# A nanobody against an MmcQ/YjbR family protein

The starting design was a nanobody (VHH) modelled against an MmcQ/YjbR family DNA-binding protein from Stomatobaculum longum. No experiment stands behind what follows: every structure and every effect on binding was computed.

Target sequence: MTRQELFVLAQQKYGTAPEYPWQDDNAVLRRKDNEKWYAVVLKVAASKLGLTETGEIELLNVKCDPVLLASLRTQAGYFPAYHMNKEKWLSVCLGAPALDAAIADLLALSYELTGPKKRG

Starting nanobody: QVKLQESGGGLVQPGGSLRLSCASSVPISIFFNLGWYRQAPGKQRELVAGINFNGNTNYADSVKGRFTISRDDAKNTVFLQMNSLTTEDTAVYYCNAVALGDDGTVTYWGQGTQVTVSS

Predicted complex (target, then binder):
């Protein structure tokens, strides 16, 4: 899933567009109702992730529950959250079609976790 | 608690140089952005130079080619090398750091250091 495909998905599902608060290509997806971030898209030098390849990799940071975090963050294409709380957030690589379904599920989970509490 | 402490300001003649330092009480690798701002009397605070987590730098047009931002993660310090100073560079210079939190950014400021360029 590319960043553009992710942004189309977010617009379709949640009616939100990317924001660029740092005057670069690093982007935020924010809930309309409470303004909380539910996704952050970062361009990160591959060397910062411990990889041997050159250039930049696009990461999607999403909020995730502790059990799923522990399971995923050691698998291929996942990392401990880059520049965010590693106990609450997870990084997943963009650009790999094999991760499309997982990314859609993780985005939906992050959206739910950042939402207002439901009445009970 | 995050604390930022600037040093290296002072009085310098036009054409001179100064090197500002900003020491952080925590590792600077945790910050998404680091930077220097300045505020001259009667003016608004303005960005001078920034450096992000990837090492990418940006500069105000008025300082390009004269000022250089750098970071030394081992020393938890950000630097601003200021060359070819003019009276227009007279200001209080502030260190700035931005971290990402759960719901947005957290911004930290130093107390500032005075730079005065006067003949």
């Amino acid at each position: 899933m590319t960043r553009q495909e992710l942004f189309v998905l977010a617009q379709q599902k949640y009616g939100t567009a990317p924001e660029y608060p740092w005057q670069d290509d690093n982007a935020v997806l924010r809930r309309k109702d409470n303004e909380k971030w539910y996704a952050v898209v970062l361009k990160v030098a591959a060397s910062k992730l411990g990889l041997t390849e050159t250039g930049e990799i696009e990461l999607l940071n999403v909020k995730c529950d502790p059990v799923l975090l522990a399971s995923l963050r050691t698998q291929a294409g996942y990392f401990p959250a880059y520049h965010m709380n590693k106990e609450k957030w997870l990084s997943v690589c963009l650009g790999a079609p094999a991760l499309d379904a997982a990314i859609a599920d993780l985005l939906a989970l992050s959206y739910e976790l950042t939402g207002p509490k439901k009445r009970g | 608690q995050v604390k930022l402490q600037e040093s290296g300001g002072g009085l310098v003649q036009p054409g001179g140089s100064l090197r500002l330092s900003c020491a952080s009480s925590v590792p600077i690798s945790i910050f998404f952005n680091l930077g220097w701002y300045r505020q001259a009397p009667g003016k608004q605070r303005e960005l001078v130079a920034g450096i992000n987590f990837n090492g990418n730098t940006n500069y105000a047009d008025s300082v390009k080619g004269r000022f250089t931002i750098s970071r030394d993660d081992a020393k938890n310090t950000v630097f601003l090398q200021m060359n070819s100073l003019t009276t227009e560079d007279t200001a209080v210079y502030y260190c700035n750091a931005v971290a990402l939190g759960d719901d947005g950014t957290v911004t930290y400021w130093g107390q500032g250091t005075q730079v005065t360029v006067s003949s």

Residues are numbered sequentially along each chain, not by an antibody scheme. In CDR1, Phe32 rested against target Trp22, Asn26, Leu42 and His83. In CDR2, Phe53 lay against target Asn26, Val44, Tyr82 and His83, while Asn54 hydrogen-bonded to target Glu56 and the backbone of Lys43 and Ala45. In CDR3, Leu100 and Thr105 met target Trp22 and Trp37, Asp102 formed a salt bridge with target Lys88, and Asp103 lay along target Lys36.

Each mutant was made from, and compared with, the baseline, meaning the best design up to that point.

## The tryptophan patch and the Gln23 loop

The L100A mutant was predicted to associate with the target less readily than the baseline. Leu100 had nestled against target Trp22, Trp37 and Met84, and with alanine the binder could not be placed reliably. A methyl group was probably too small to cover this hydrophobic patch.

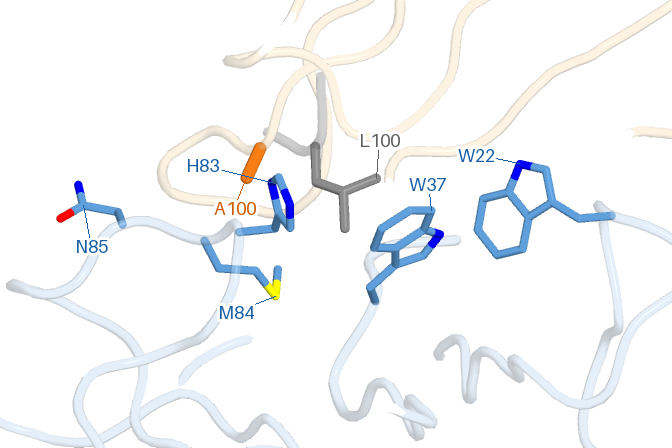
L100A beside target Trp22, Trp37 and Met84, with the old side chain gray, the new one orange and target residues blue. Here and below, any dashes link polar atoms that lie close in one sampled model; the text goes by what most predictions agree on, which may be fewer bonds.

With N56K and N58F together, modelled binding was stronger, and this mutant became the baseline. Binder Asn56 had grazed target Glu56, whereas the lysine grazed target Asp24 and Asp25. Asn58 had lacked a steady partner, but Phe58 settled against target Gln23. Binder Asn54 lost its bond to the target's Lys43 backbone. Either the added packing or a positive charge near acidic residues could have helped.

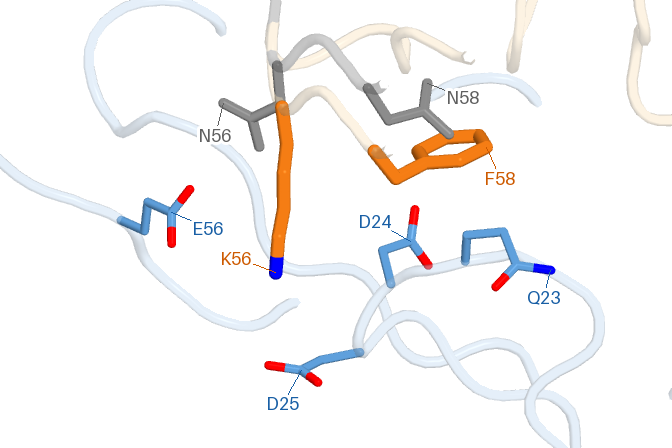
N56K and N58F with target Gln23, Asp24, Asp25 and Glu56.

## The target's lysines and the Tyr82 patch

When D102N and D103N were combined, predicted recognition deteriorated sharply. The aspartates had engaged target Lys88 and Lys36, respectively, and the mutant had no dependable placement. Asparagine keeps aspartate's size but removes its charge, so electrostatics probably mattered at one or both sites.

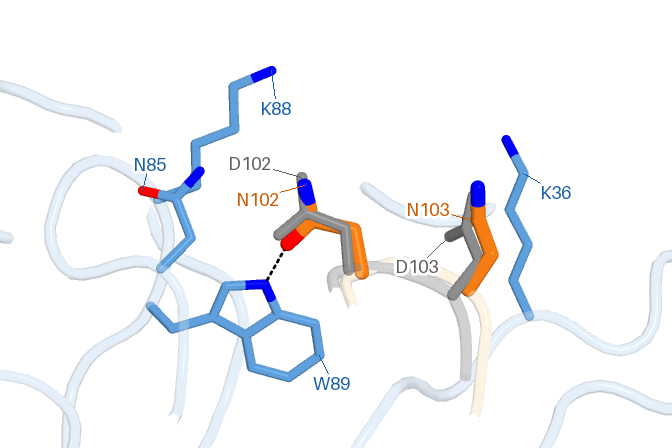
D102N and D103N with target Lys36, Asn85, Lys88 and Trp89.

For the binder carrying F53L, association was computed to be strongly disfavored. The ring had fitted among target Asn26, Val44, Tyr82 and His83, and leucine left the binding position uncertain. Hydrophobicity alone was apparently insufficient where a broad aromatic face had been.

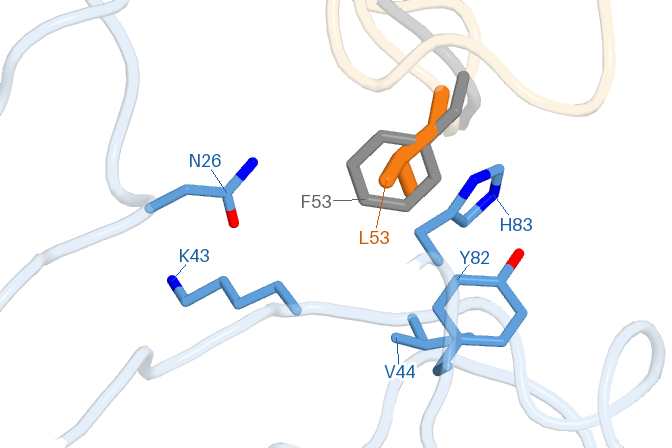
F53L among target Asn26, Val44, Tyr82 and His83.

## Around Trp37 and Asp24

G104S made for a better predicted binder and was carried forward. Glycine and serine both merely brushed target Trp37, so the contacts did not explain the gain. Serine may have restrained the flexible CDR3 loop.

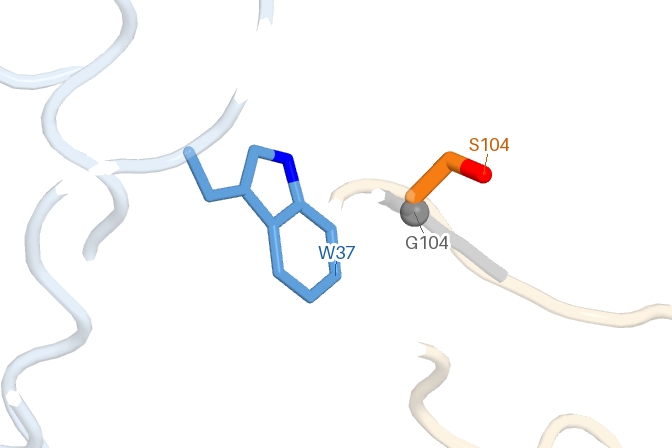
G104S beside target Trp37.

The N52K, D103I mutant was dropped, being expected to bind far worse. Asn52 had hydrogen-bonded to target Asp24 and Asp103 had rested on target Lys36; afterwards no clear complex emerged. Lysine could in principle pair with aspartate, but may have been too long here, while isoleucine removed a negative charge beside a positive one.

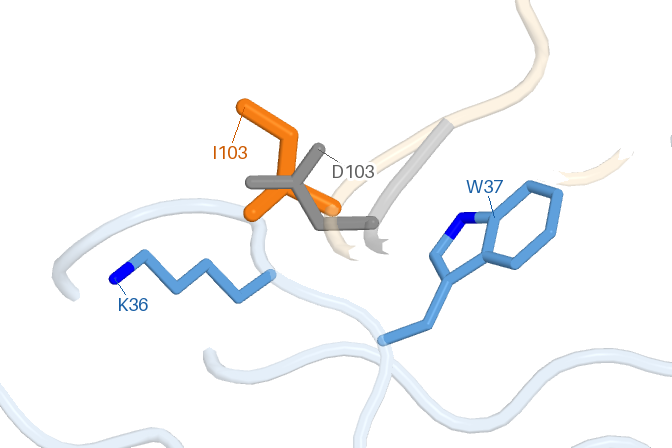
D103I beside target Lys36 and Trp37.

The N52F mutant was predicted to associate much less readily, and its placement was unresolved. Phenylalanine could not reproduce the hydrogen bond from Asn52 to target Asp24, and it added bulk. This single mutation suggested a need for a small polar side chain.

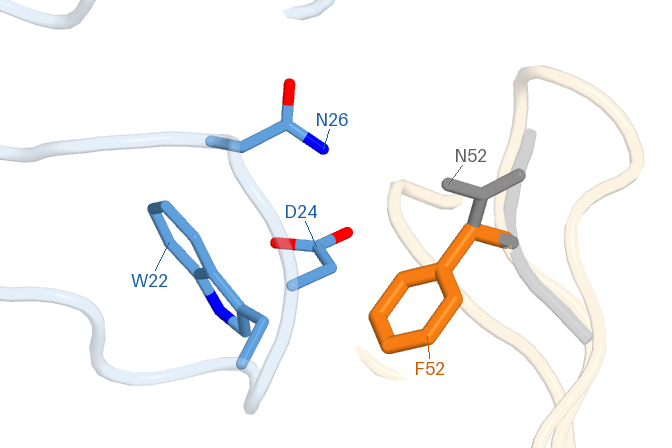
N52F with target Trp22, Asp24 and Asn26.

## Contacts spread across the loops

With F32I and D102M, modelled binding was far weaker. Phe32 had spanned target Trp22, Asn26, Leu42 and His83, and Asp102 had both leaned on and paired with target Lys88. The mutant had no trustworthy fit. Losing either the ring or the charge could have been responsible.

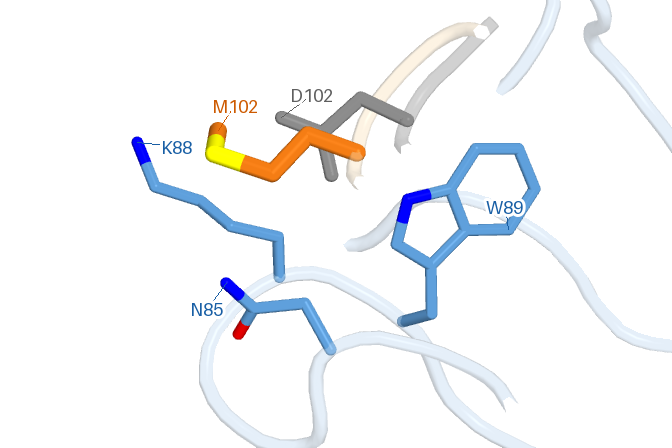
D102M with target Asn85, Lys88 and Trp89.

When S29T, I30E, N54T and K56L were made together, predicted recognition fell steeply, leaving no settled arrangement. Ser29 and Ile30 had only skimmed target His83, as Lys56 had target Asp24 and Asp25. Asn54 had done more, touching target Val44 and hydrogen-bonding to Glu56 and the Ala45 backbone. The shorter threonine was a plausible culprit, but it was not tested alone.

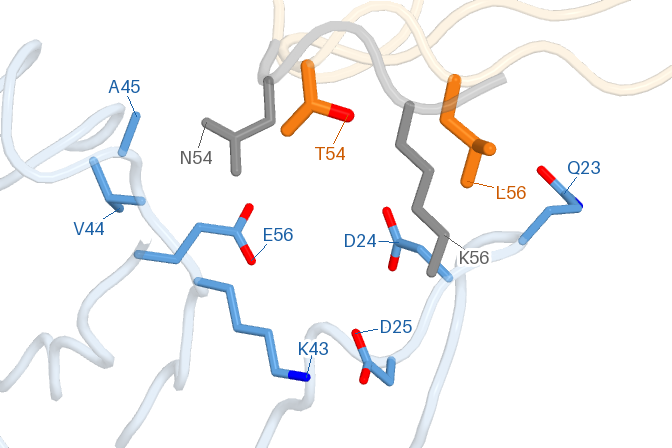
N54T and K56L with target Asp24, Asp25, Val44, Ala45 and Glu56.

For the binder carrying S29K, F31L, N33Y and L100N, computed association was heavily disfavored, and its position was again doubtful. Ser29 and Phe31 had lightly touched target His83, and Asn33 target Trp22 and Asp24. A polar replacement for Leu100 probably suited the target's tryptophan patch poorly, consistent with L100A, though the other mutations may have contributed.

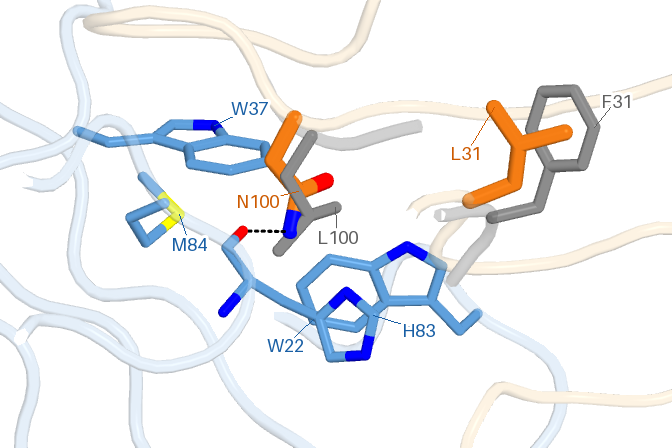
L100N and F31L with target Trp22, Trp37, His83 and Met84.

N33L with F58N made for a much worse predicted binder. Leu33 kept a faint contact with target Trp22 but lost the one with Asp24, and Asn58 only grazed target Gln23, where the ring had rested. This fitted a role for Phe58, although leucine near an acidic residue may also have been costly.

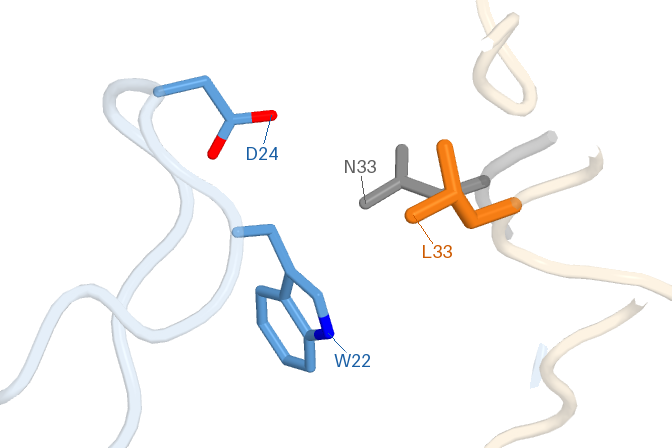
N33L beside target Trp22 and Asp24.

## The rim of the interface

The G55D mutant was kept, as it was expected to bind better. Gly55 had made no lasting contact, whereas the aspartate formed a salt bridge with target Lys48. The gain most likely came from this new charge pair beside the existing CDR2 contacts.

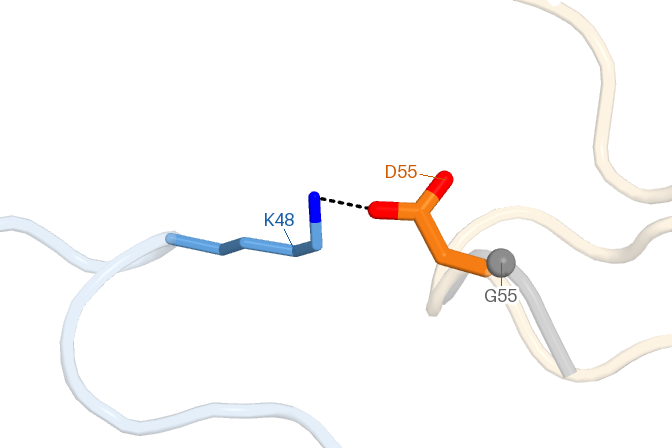
G55D with target Lys48.

The T107H mutant was predicted to associate more readily and became the baseline. Neither threonine nor histidine held a contact with the target. Elsewhere, the backbone of binder Asp103 gained a hydrogen bond to target Trp37, while the apparently intermittent bond from Asn54 to the target's Lys43 backbone was lost. Any benefit was presumably indirect, perhaps through CDR3 shape.

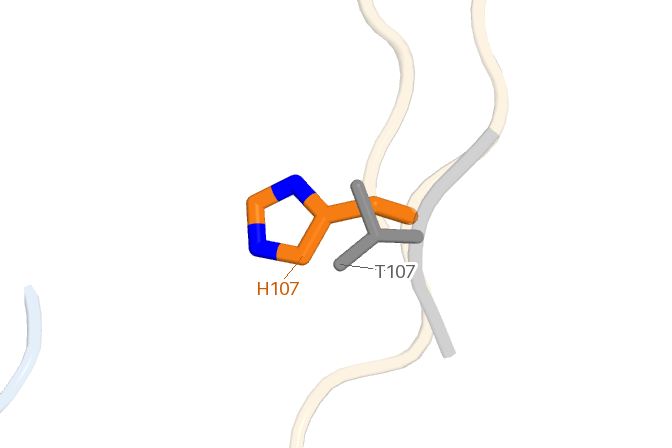
T107H, with no target residue close enough to be drawn.

## Around Trp22 and Gln23

With I30T, F31Y, N52R and T105N, modelled binding was far weaker, and no convincing complex formed. The Ile30 backbone had hydrogen-bonded to target His83, which Phe31 brushed, and Thr105 had skimmed target Trp22 and Trp37. Asn52 had bonded to target Asp24. Its replacement by another large side chain echoed N52K and N52F, but could not be blamed alone.

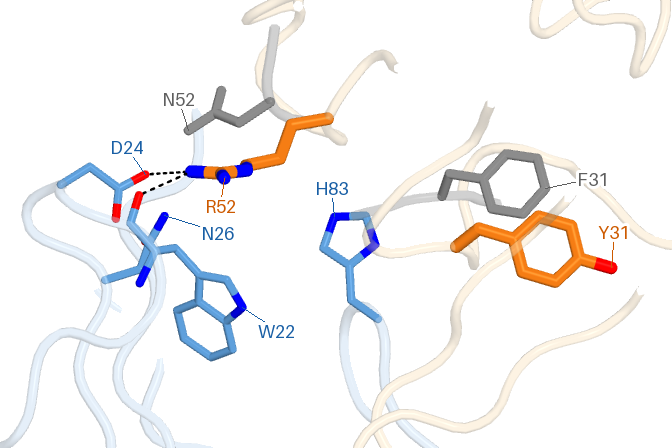
N52R and F31Y with target Trp22, Asp24, Asn26 and His83.

When N33R, V98I, A99R and T105E were combined, predicted recognition improved, and all were carried forward. Arg33 hydrogen-bonded to target Gln23, where Asn33 had only grazed target Trp22 and Asp24. Glu105 both lay against and hydrogen-bonded to target Trp22, which threonine had merely skimmed. Ile98 gained a light touch on that tryptophan, and position 99 remained out of steady contact. Longer polar side chains plausibly reached partners that shorter ones had missed, though no mutation could take sole credit.

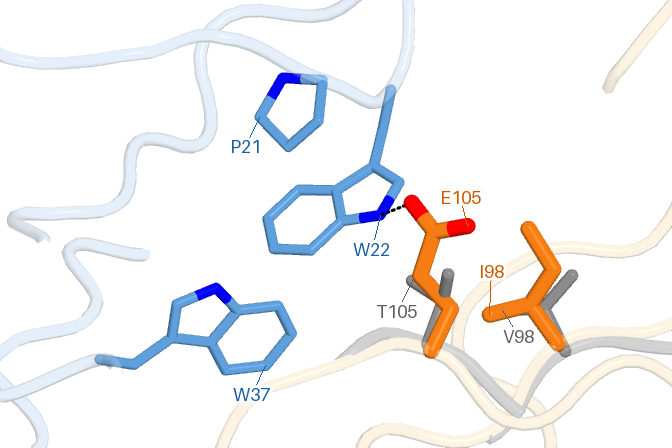
T105E and V98I with target Pro21, Trp22 and Trp37.

For the binder carrying F58K, association was computed to be disfavored, so Phe58 stayed. Lysine traded the ring's packing on target Gln23 for hydrogen bonds to the backbone of target Trp22 and Gln23. Binder Arg33 and Leu47 also lost their contacts with Gln23, and Phe32 its contact with target Asn26. The new bonds apparently did not repay the disturbance around them.

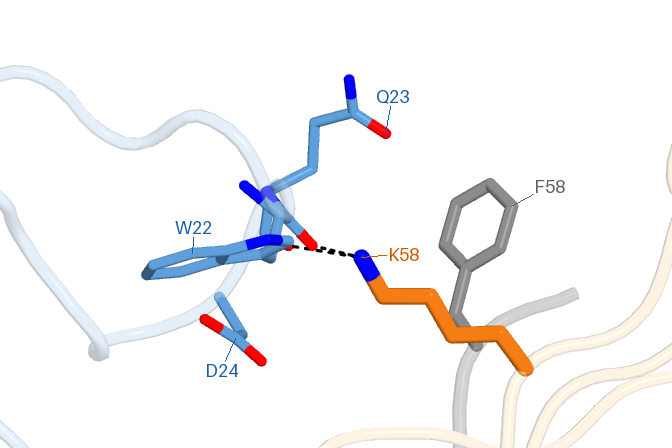
F58K with target Trp22, Gln23 and Asp24.

## What this target wants from a binder

The best design carried N33R, G55D, N56K, N58F, V98I, A99R, G104S, T105E and T107H. It was predicted to bind far better than the start, with a confidently modelled interface.

Final nanobody: QVKLQESGGGLVQPGGSLRLSCASSVPISIFFRLGWYRQAPGKQRELVAGINFNDKTFYADSVKGRFTISRDDAKNTVFLQMNSLTTEDTAVYYCNAIRLGDDSEVHYWGQGTQVTVSS

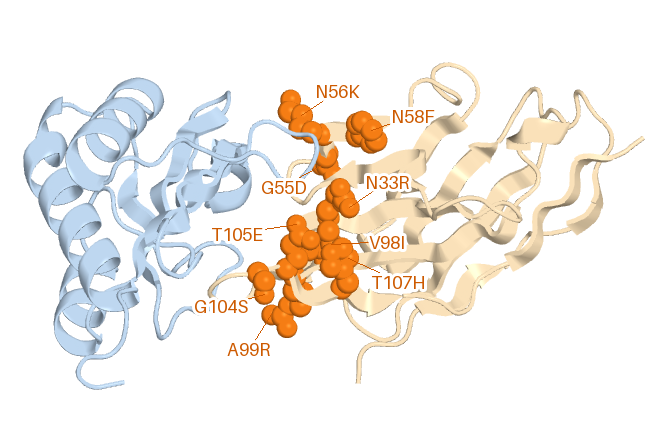
The whole final complex, with the target pale blue, the binder pale orange and side chains differing from the start as orange spheres.

The predictions favored a hydrophobic core on the binder: an aromatic ring at 53 against target Tyr82 and His83, leucine at 100 against target Trp22, Trp37 and Met84, and phenylalanine at 58 against target Gln23. Phe32 also belonged to this core, although it was never changed alone.

Around it, they favored a small hydrogen-bonding residue at 52 for target Asp24, and aspartate at 55 for target Lys48. Evidence from combined mutations supported keeping Asp102 and Asp103 near target Lys88 and Lys36, Asn54 by target Ala45, and long polar side chains at 33 and 105 for target Gln23 and Trp22. Binder Lys56 ended up paired with target Glu56. Ser104 and His107 helped in the models for less obvious reasons.

The predictions argued against shrinking the core side chains, adding bulk at 52, neutralizing the CDR3 aspartates, and exchanging the ring at 58 for a polar group, even one that made new hydrogen bonds.